Nanobody mutations against a ubiquitin-like domain from Tulasnella

The target is a ubiquitin-like domain-containing protein from Tulasnella calospora MUT 4182: MSDFKLIVTDKLGRQVTVTANPSTTVDQLKELVADKTGLSGPEIILGKKNTYVIYSNGTATLSNYKIDERTPLFMRQ

The starting nanobody, numbered sequentially along its chain: QVQLVESGGGVVQPGRSLRLSCAASGSISSVRVMGWYRQAPGKQRELVASIYVSVGLPNYADSVKGRFTISRDNSKNTMYLQMNSLKPEDTAVYYCYARETIRLSFGEVEQYYYWGQGTQVTVSS

Structure prediction before any mutation:
């Protein structure tokens, strides 16, 4: 199991890159993004970019949601 | 300001265990990461372990993976480092640290570090 990079884009097209792995939880991913952006982790809503998919289960892992290095993510508050 | 106080260091034989504690106080609401660095004589300070405090996401140096465990007791604002299977090369002064992230603008942050005074760990026969 190895680390990979994820790109998270907001509504204004601003991007952040974080390093995670398949066992990272959604709540943990939010905190990685929060650390890079100064936002509050619990207030971040993550989804799959250009879809209606929202990753709402904070304890689910990236592998549970089949998120990998090729999955483009978006965030909103 | 964040104030950190380490404890739990000592002299032990190889193969034994120690548990370090770090109590945090002050303005800790902005602290995202806590952890431990160590510095052996003549060497640079190196990261040992860290944890994202709100979500319990740990990180470890390769040299300690499988032997050391970082954890936190949120009710006491205390972080712990359980050090098992200690080796002579683990001999160092261990420093607790805390890091805040302050937002300047989206994606533009400043990181501020706070350090404890250090606790000596000596592993020798």
């Amino acid at each position: 199991m190895s680390d990979f990079k994820l790109i998270v884009t907001d509504k204004l097209g601003r991007q952040v890159t974080v390093t995670a792995n398949p066992s990272t939880t959604v709540d943990q991913l939010k905190e990685l993004v929060a650390d890079k952006t100064g936002l509050s982790g619990p207030e971040i809503i993550l989804g799959k970019k250009n879809t209606y998919v929202i990753y709402s289960n904070g304890t689910a892992t990236l592998s549970n949601y089949k998120i990998d290095e090729r999955t483009p993510l978006f965030m909103r508050q | 300001q964040v104030q950190l106080v380490e404890s739990g260091g000592g002299v032990v034989q190889p193969g034994r265990s120690l548990r370090l504690s770090c109590a945090a106080s002050g303005s800790i609401s902005s602290v995202r990461v806590m952890g431990w660095y160590r510095q052996a004589p003549g060497k640079q300070r190196e990261l040992v372990a860290s944890i994202y405090v709100s979500v319990g996401l740990p990180n470890y140096a390769d040299s300690v993976k499988g032997r050391f465990t970082i954890s936190r007791d949120n009710s006491k604002n205390t972080m712990y480092l359980q050090m098992n299977s200690l080796k002579p090369e683990d001999t160092a002064v261990y420093y607790c640290y805390a890091r805040e992230t302050i937002r300047l603008s989206f994606g533009e942050v400043e990181q501020y570090y706070y350090w404890g005074q250090g606790t000596q760990v000596t592993v020798s026969s």

Every structure and binding outcome here comes from computation, not experiment.

Design 1. The binder takes V31I in CDR1 and F106Y in CDR3, and computed binding goes up. Position 31 has no lasting target contact either way. F106 lies against the target's R14, V16, T37, L39 and M75, whereas Y106 rests on L12 and R14, perhaps because its hydroxyl prefers a more exposed spot. Binder V55 also gains a backbone hydrogen bond to target Q28, while binder R103 leaves G38. Neither mutation can be credited alone, and both enter the incumbent, the best design so far.

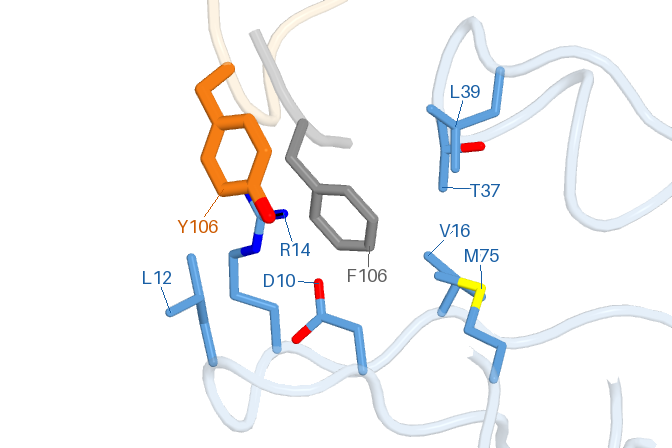
F106Y near target L12, R14, T37 and L39, with the old side chain gray, the new one orange and target residues blue. Each close-up shows one of several predicted models, with close polar atoms joined by dashes; only those that persist from model to model count as bonds in the text.

Design 2. S54L in CDR2 is predicted to be advantageous. Serine only grazes the target's E31, while leucine packs against both E31 and P42. The longer side chain's extra reach probably outweighs the loss of binder V55's backbone bond to Q28. L54 joins the incumbent.

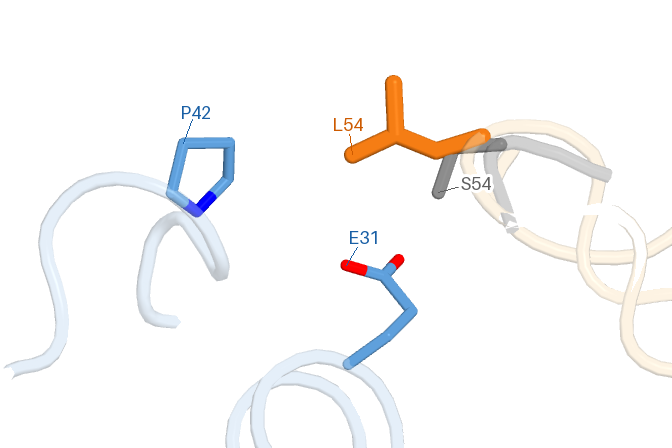
S54L beside target E31 and P42.

Design 3. With T101V and Q111G in CDR3, computed binding goes down sharply and no reliable complex emerges. T101 hydrogen bonds to the target's helical D35, which Q111 merely brushes. Valine keeps threonine's shape but lacks its hydroxyl, a plausible cause, though glycine could also loosen the loop. The incumbent stays.

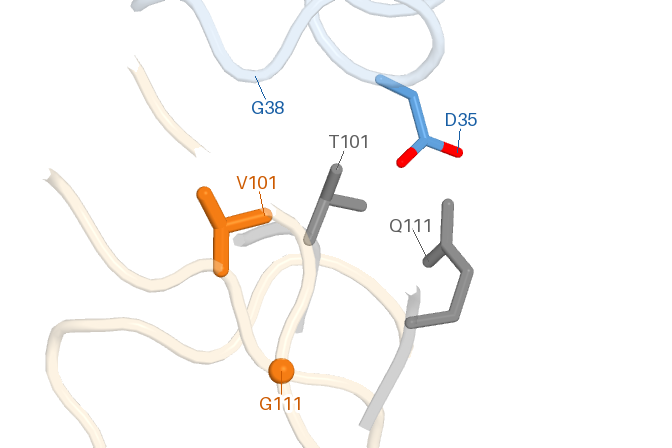
T101V and Q111G laid onto the earlier pose, with target D35 and G38.

Design 4. V55P in CDR2 with T101S in CDR3 is predicted to be severely damaging, leaving the binding mode uncertain. In the incumbent, V55 sits against the target helix at D27, Q28 and E31. Proline may distort CDR2, and serine, despite keeping a hydroxyl, may hold it less steadily toward target D35. Either could be responsible, and both are dropped.

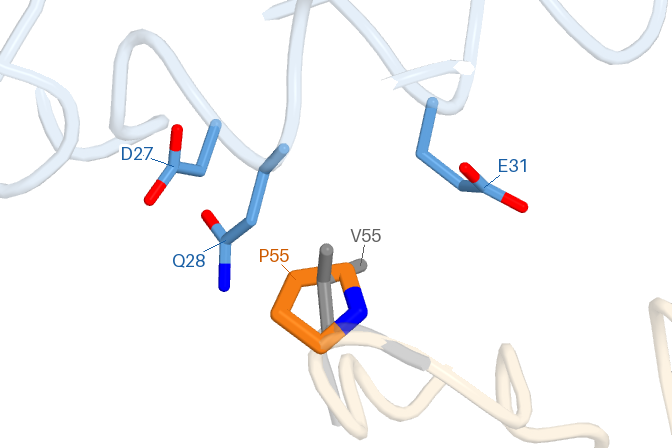
V55P superposed on the earlier pose, by target D27, Q28 and E31.

Design 5. V55F in CDR2 and V109I in CDR3 send computed binding far down. Locally things look fine: F55 keeps valine's three target partners and adds backbone hydrogen bonds to Q28 and E31, while I109 adds target K36 to the existing T37 contact. However, binder R32 in CDR1 loses its salt bridges to E31 and D35 and its packing on A34, picking up only G38. The added bulk may shift the binder enough to trade valuable charge pairs for lesser contacts. Neither mutation is kept.

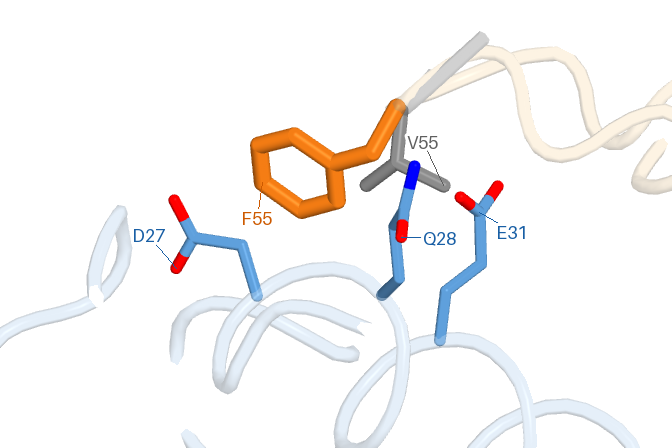
V55F against target D27, Q28 and E31.

Design 6. Q111K in CDR3 is predicted to be tolerated, with essentially no change in binding. Glutamine's marginal contact with target D35 disappears, and lysine finds no stable partner despite its complementary charge. Elsewhere, binder V55 regains its backbone bond to Q28 and Y106 packs and hydrogen bonds with target R14, without net benefit. Position 111 seems peripheral, and the incumbent retains Q111.

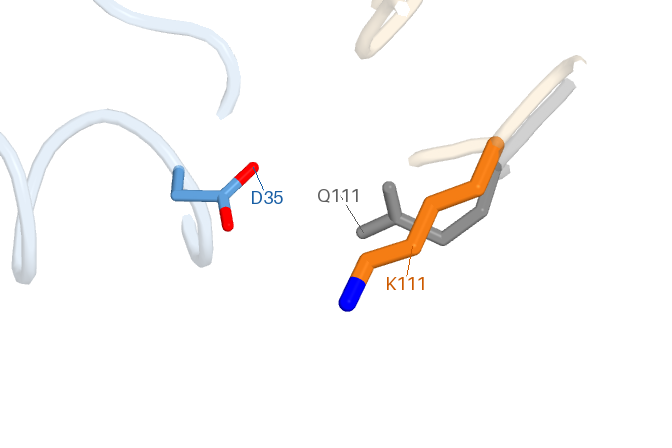
Q111K near target D35.

Design 7. Y52R in CDR2 plus R99E in CDR3 makes computed binding go down steeply, with no dependable placement on the target. Y52 normally covers target E31 and L32 and both packs and hydrogen bonds with D35, while R99 forms a salt bridge to D35. The pair removes the ring and puts a negative charge where it would probably repel that aspartate. The incumbent stands.

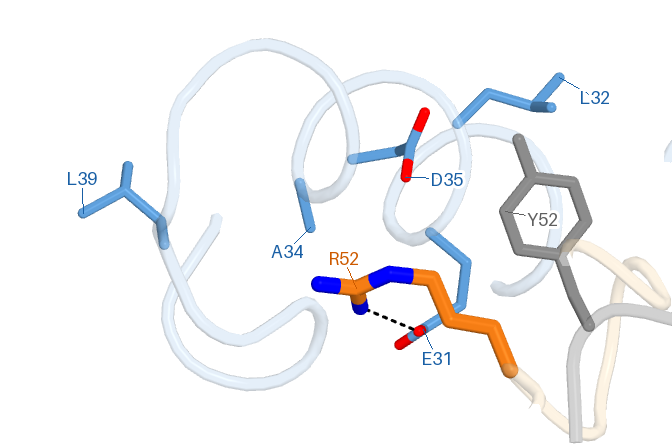
Y52R with target E31, L32, A34, D35 and L39.

Design 8. Y52R alone is predicted to be highly damaging, again without a trustworthy complex, so it is set aside. Arginine might seem a good match for the target's acidic E31 and D35, but it fails here even with binder R99 intact. The site likely needs tyrosine's combination of a rigid face against target L32 and a hydroxyl for D35.

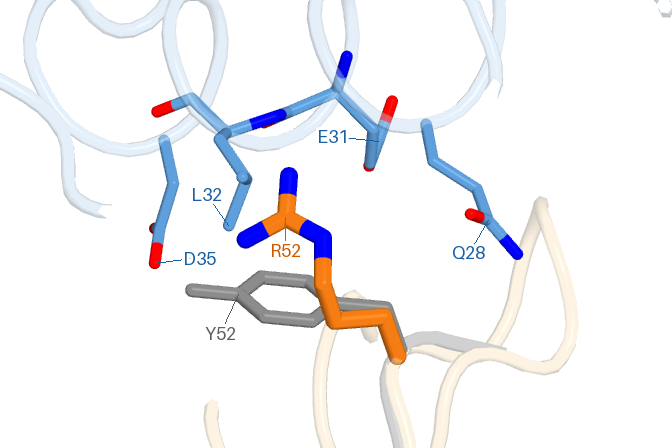
Y52R laid onto the earlier pose, facing target Q28, E31, L32 and D35.

Design 9. After R32Y in CDR1 and Y52V in CDR2, computed binding goes far down and the pose is unresolved. The incumbent's R32 bridges target E31 and D35, packs on A34 and D35, and hydrogen bonds to the L39 backbone. Tyrosine cannot supply its charge, and valine at 52 offers neither ring nor hydroxyl. Their separate costs are unknown, and both are discarded.

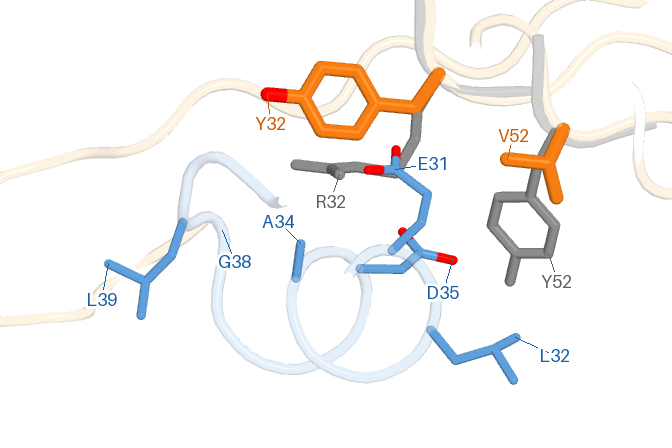
R32Y and Y52V overlaid on the earlier pose, around target E31, L32, D35 and L39.

Design 10. R99N by itself is predicted to be very damaging, and the binder has no convincing position on the target. Asparagine is polar but short and neutral, so it cannot reproduce the salt bridge to target D35. That charge pair appears central, and R99 stays.

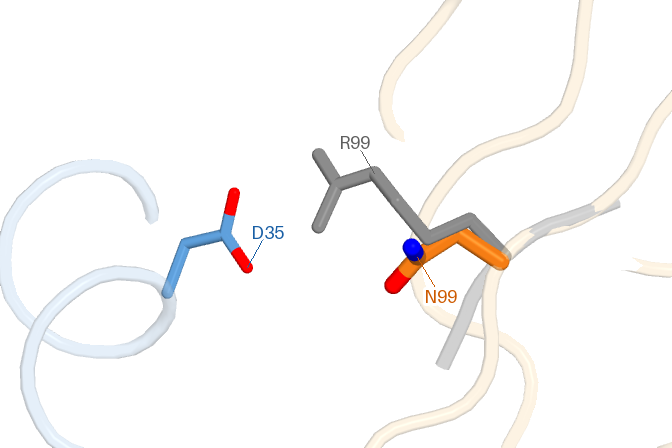
R99N placed on the earlier pose, opposite target D35.

Design 11. The single mutation R32I takes computed binding down heavily, with no credible complex. Isoleucine might still pack near target A34, but it cannot pair with E31 and D35 or donate a side-chain hydrogen bond to the L39 backbone. This supports the reading of design 5 that those polar links matter. The incumbent keeps R32.

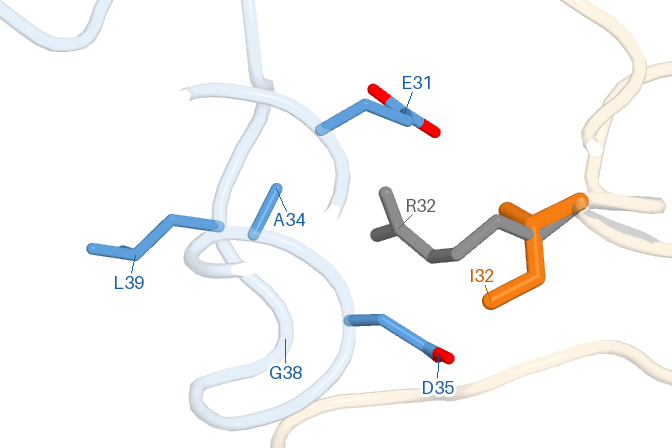
R32I superposed on the earlier pose, near target E31, A34, D35 and L39.

Design 12. L54G in CDR2 with I102R in CDR3 is predicted to be strongly damaging. Glycine gives up leucine's packing on target E31 and P42, and position 102 has no persistent target contact before or after. The lost packing fits the lesson of design 2, although R102 could also disturb its own loop. Neither is carried forward.

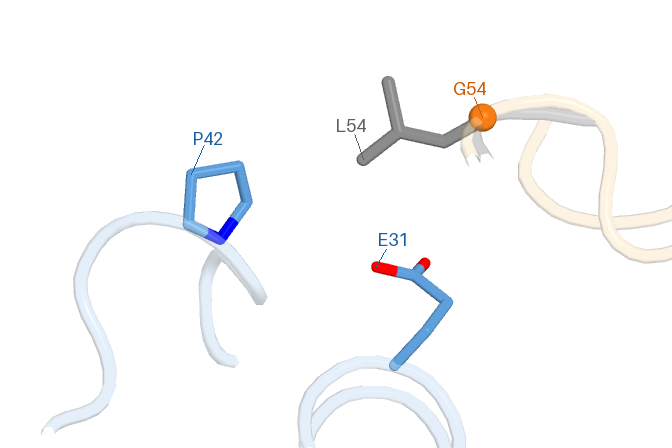
L54G beside target E31 and P42.

Design 13. For L57F in CDR2 and R99F in CDR3, computed binding goes down a long way and the docking is uncertain. L57 lies against target Q28 and L32, where a ring might or might not fit. F99 cannot form the D35 salt bridge, and design 10 suggests that loss is enough, so little can be concluded about F57. The incumbent is unchanged.

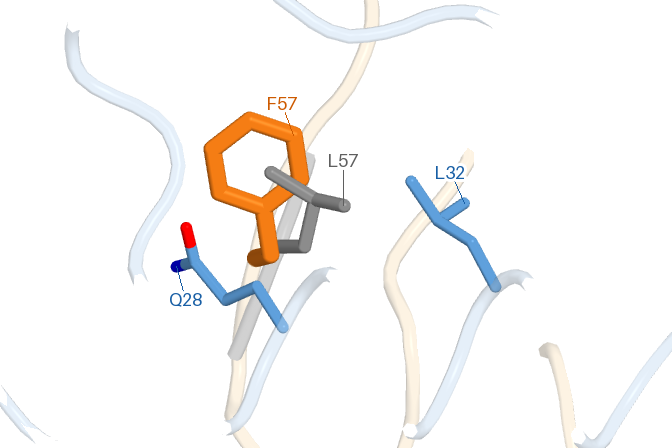
L57F laid onto the earlier pose, next to target Q28 and L32.

Design 14. R103Y in CDR3 is predicted to be severely damaging. Arginine packs on the target's loop residues G38 and L39, while tyrosine shifts to T37 and G38. Binder V109 loses T37 as Y106 picks up target R14, T37 and M75. This suggests a rearranged CDR3, but the contacts do not explain so large a drop. R103 remains.

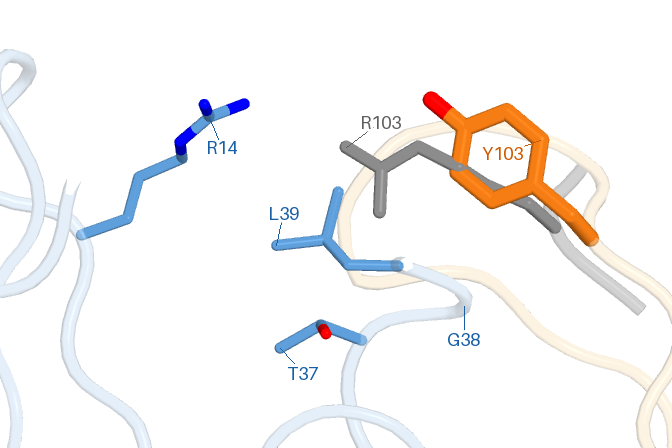
R103Y among target R14, T37, G38 and L39.

Design 15. Combining R32K in CDR1 with T101V in CDR3 brings computed binding sharply down, without a reliable pose. Lysine keeps the charge but lacks arginine's broad guanidinium group, which may be needed to engage target E31, D35 and L39 together. Valine again removes a hydrogen bond to D35, so lysine cannot be judged separately. Both are rejected.

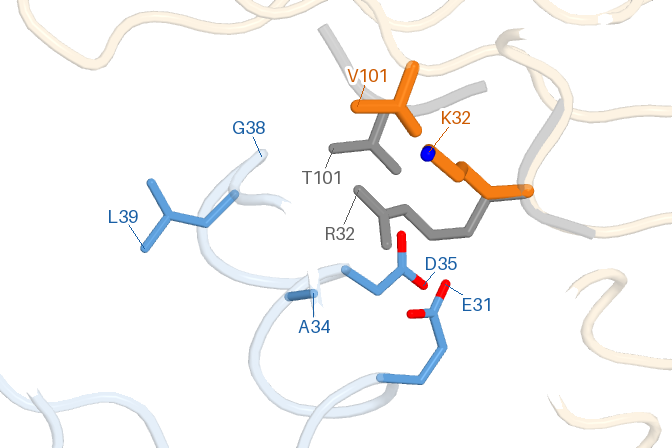
R32K and T101V overlaid on the earlier pose, near target E31, D35 and L39.

Design 16. L54R in CDR2 with G107L in CDR3 is predicted to be advantageous. R54 preserves leucine's packing on target E31 and P42, extends it to G41, and adds a salt bridge to E31 and a hydrogen bond to the D27 backbone. L107 packs on target R14, where glycine had no stable contact. Neighboring Y106 gains a hydrogen bond to target D10 and packing on L12 and R14. Either mutation or both could account for the gain, and both enter the incumbent.

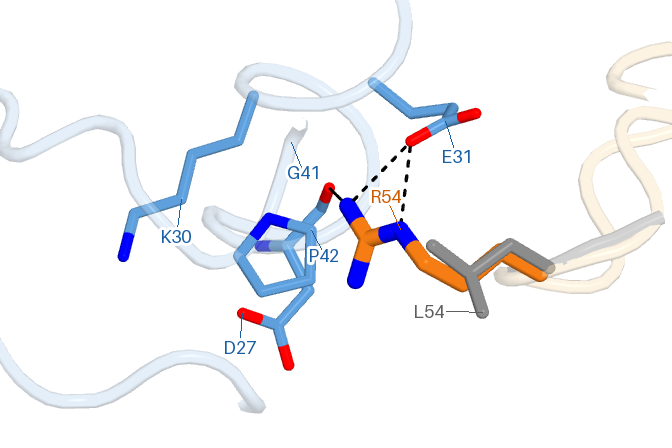
L54R with target D27, E31, G41 and P42.

Design 16 is the best overall. It carries V31I, S54R, F106Y and G107L, has a confidently modelled interface, and is predicted to bind far better than the start.

Its sequence is: QVQLVESGGGVVQPGRSLRLSCAASGSISSIRVMGWYRQAPGKQRELVASIYVRVGLPNYADSVKGRFTISRDNSKNTMYLQMNSLKPEDTAVYYCYARETIRLSYLEVEQYYYWGQGTQVTVSS

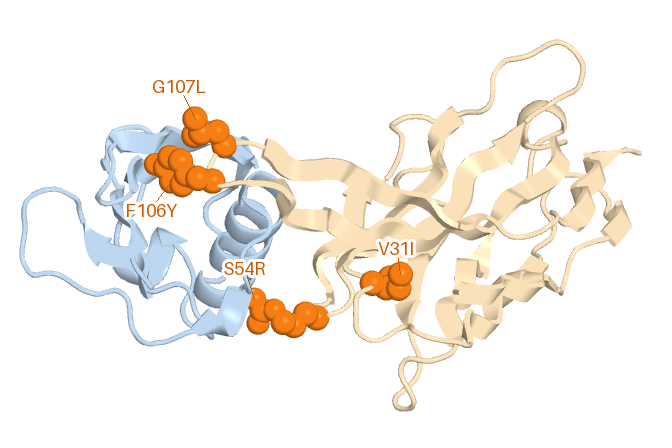
The final complex, with the target pale blue, the binder pale orange and side chains that differ from the start as orange spheres.

For this target, the predictions favor a binder built around the acidic helix residues E31 and D35. On the binder, that means arginine at 32 to bridge both, arginine at 99 for D35, and tyrosine at 52 to pack on the helix and hydrogen bond to D35. Single mutations at each of these positions cause large predicted losses. T101 also bonds to D35 and looks worth keeping, though it is never changed alone.

Around that core, the predictions favor a long side chain at binder position 54 that reaches target P42, with arginine adding a charge pair to E31. V55 and L57 provide aliphatic packing on the helix. In CDR3, the favored arrangement has R103 along target G38 and L39, V109 on T37, and Y106 and L107 on the patch formed by D10, L12 and R14.

The predictions argue against stripping partners from D35, replacing R103 with tyrosine, or adding bulk that costs R32 its salt bridges. Positive charge is no general remedy either: it is damaging at binder position 52 and makes no difference at 111.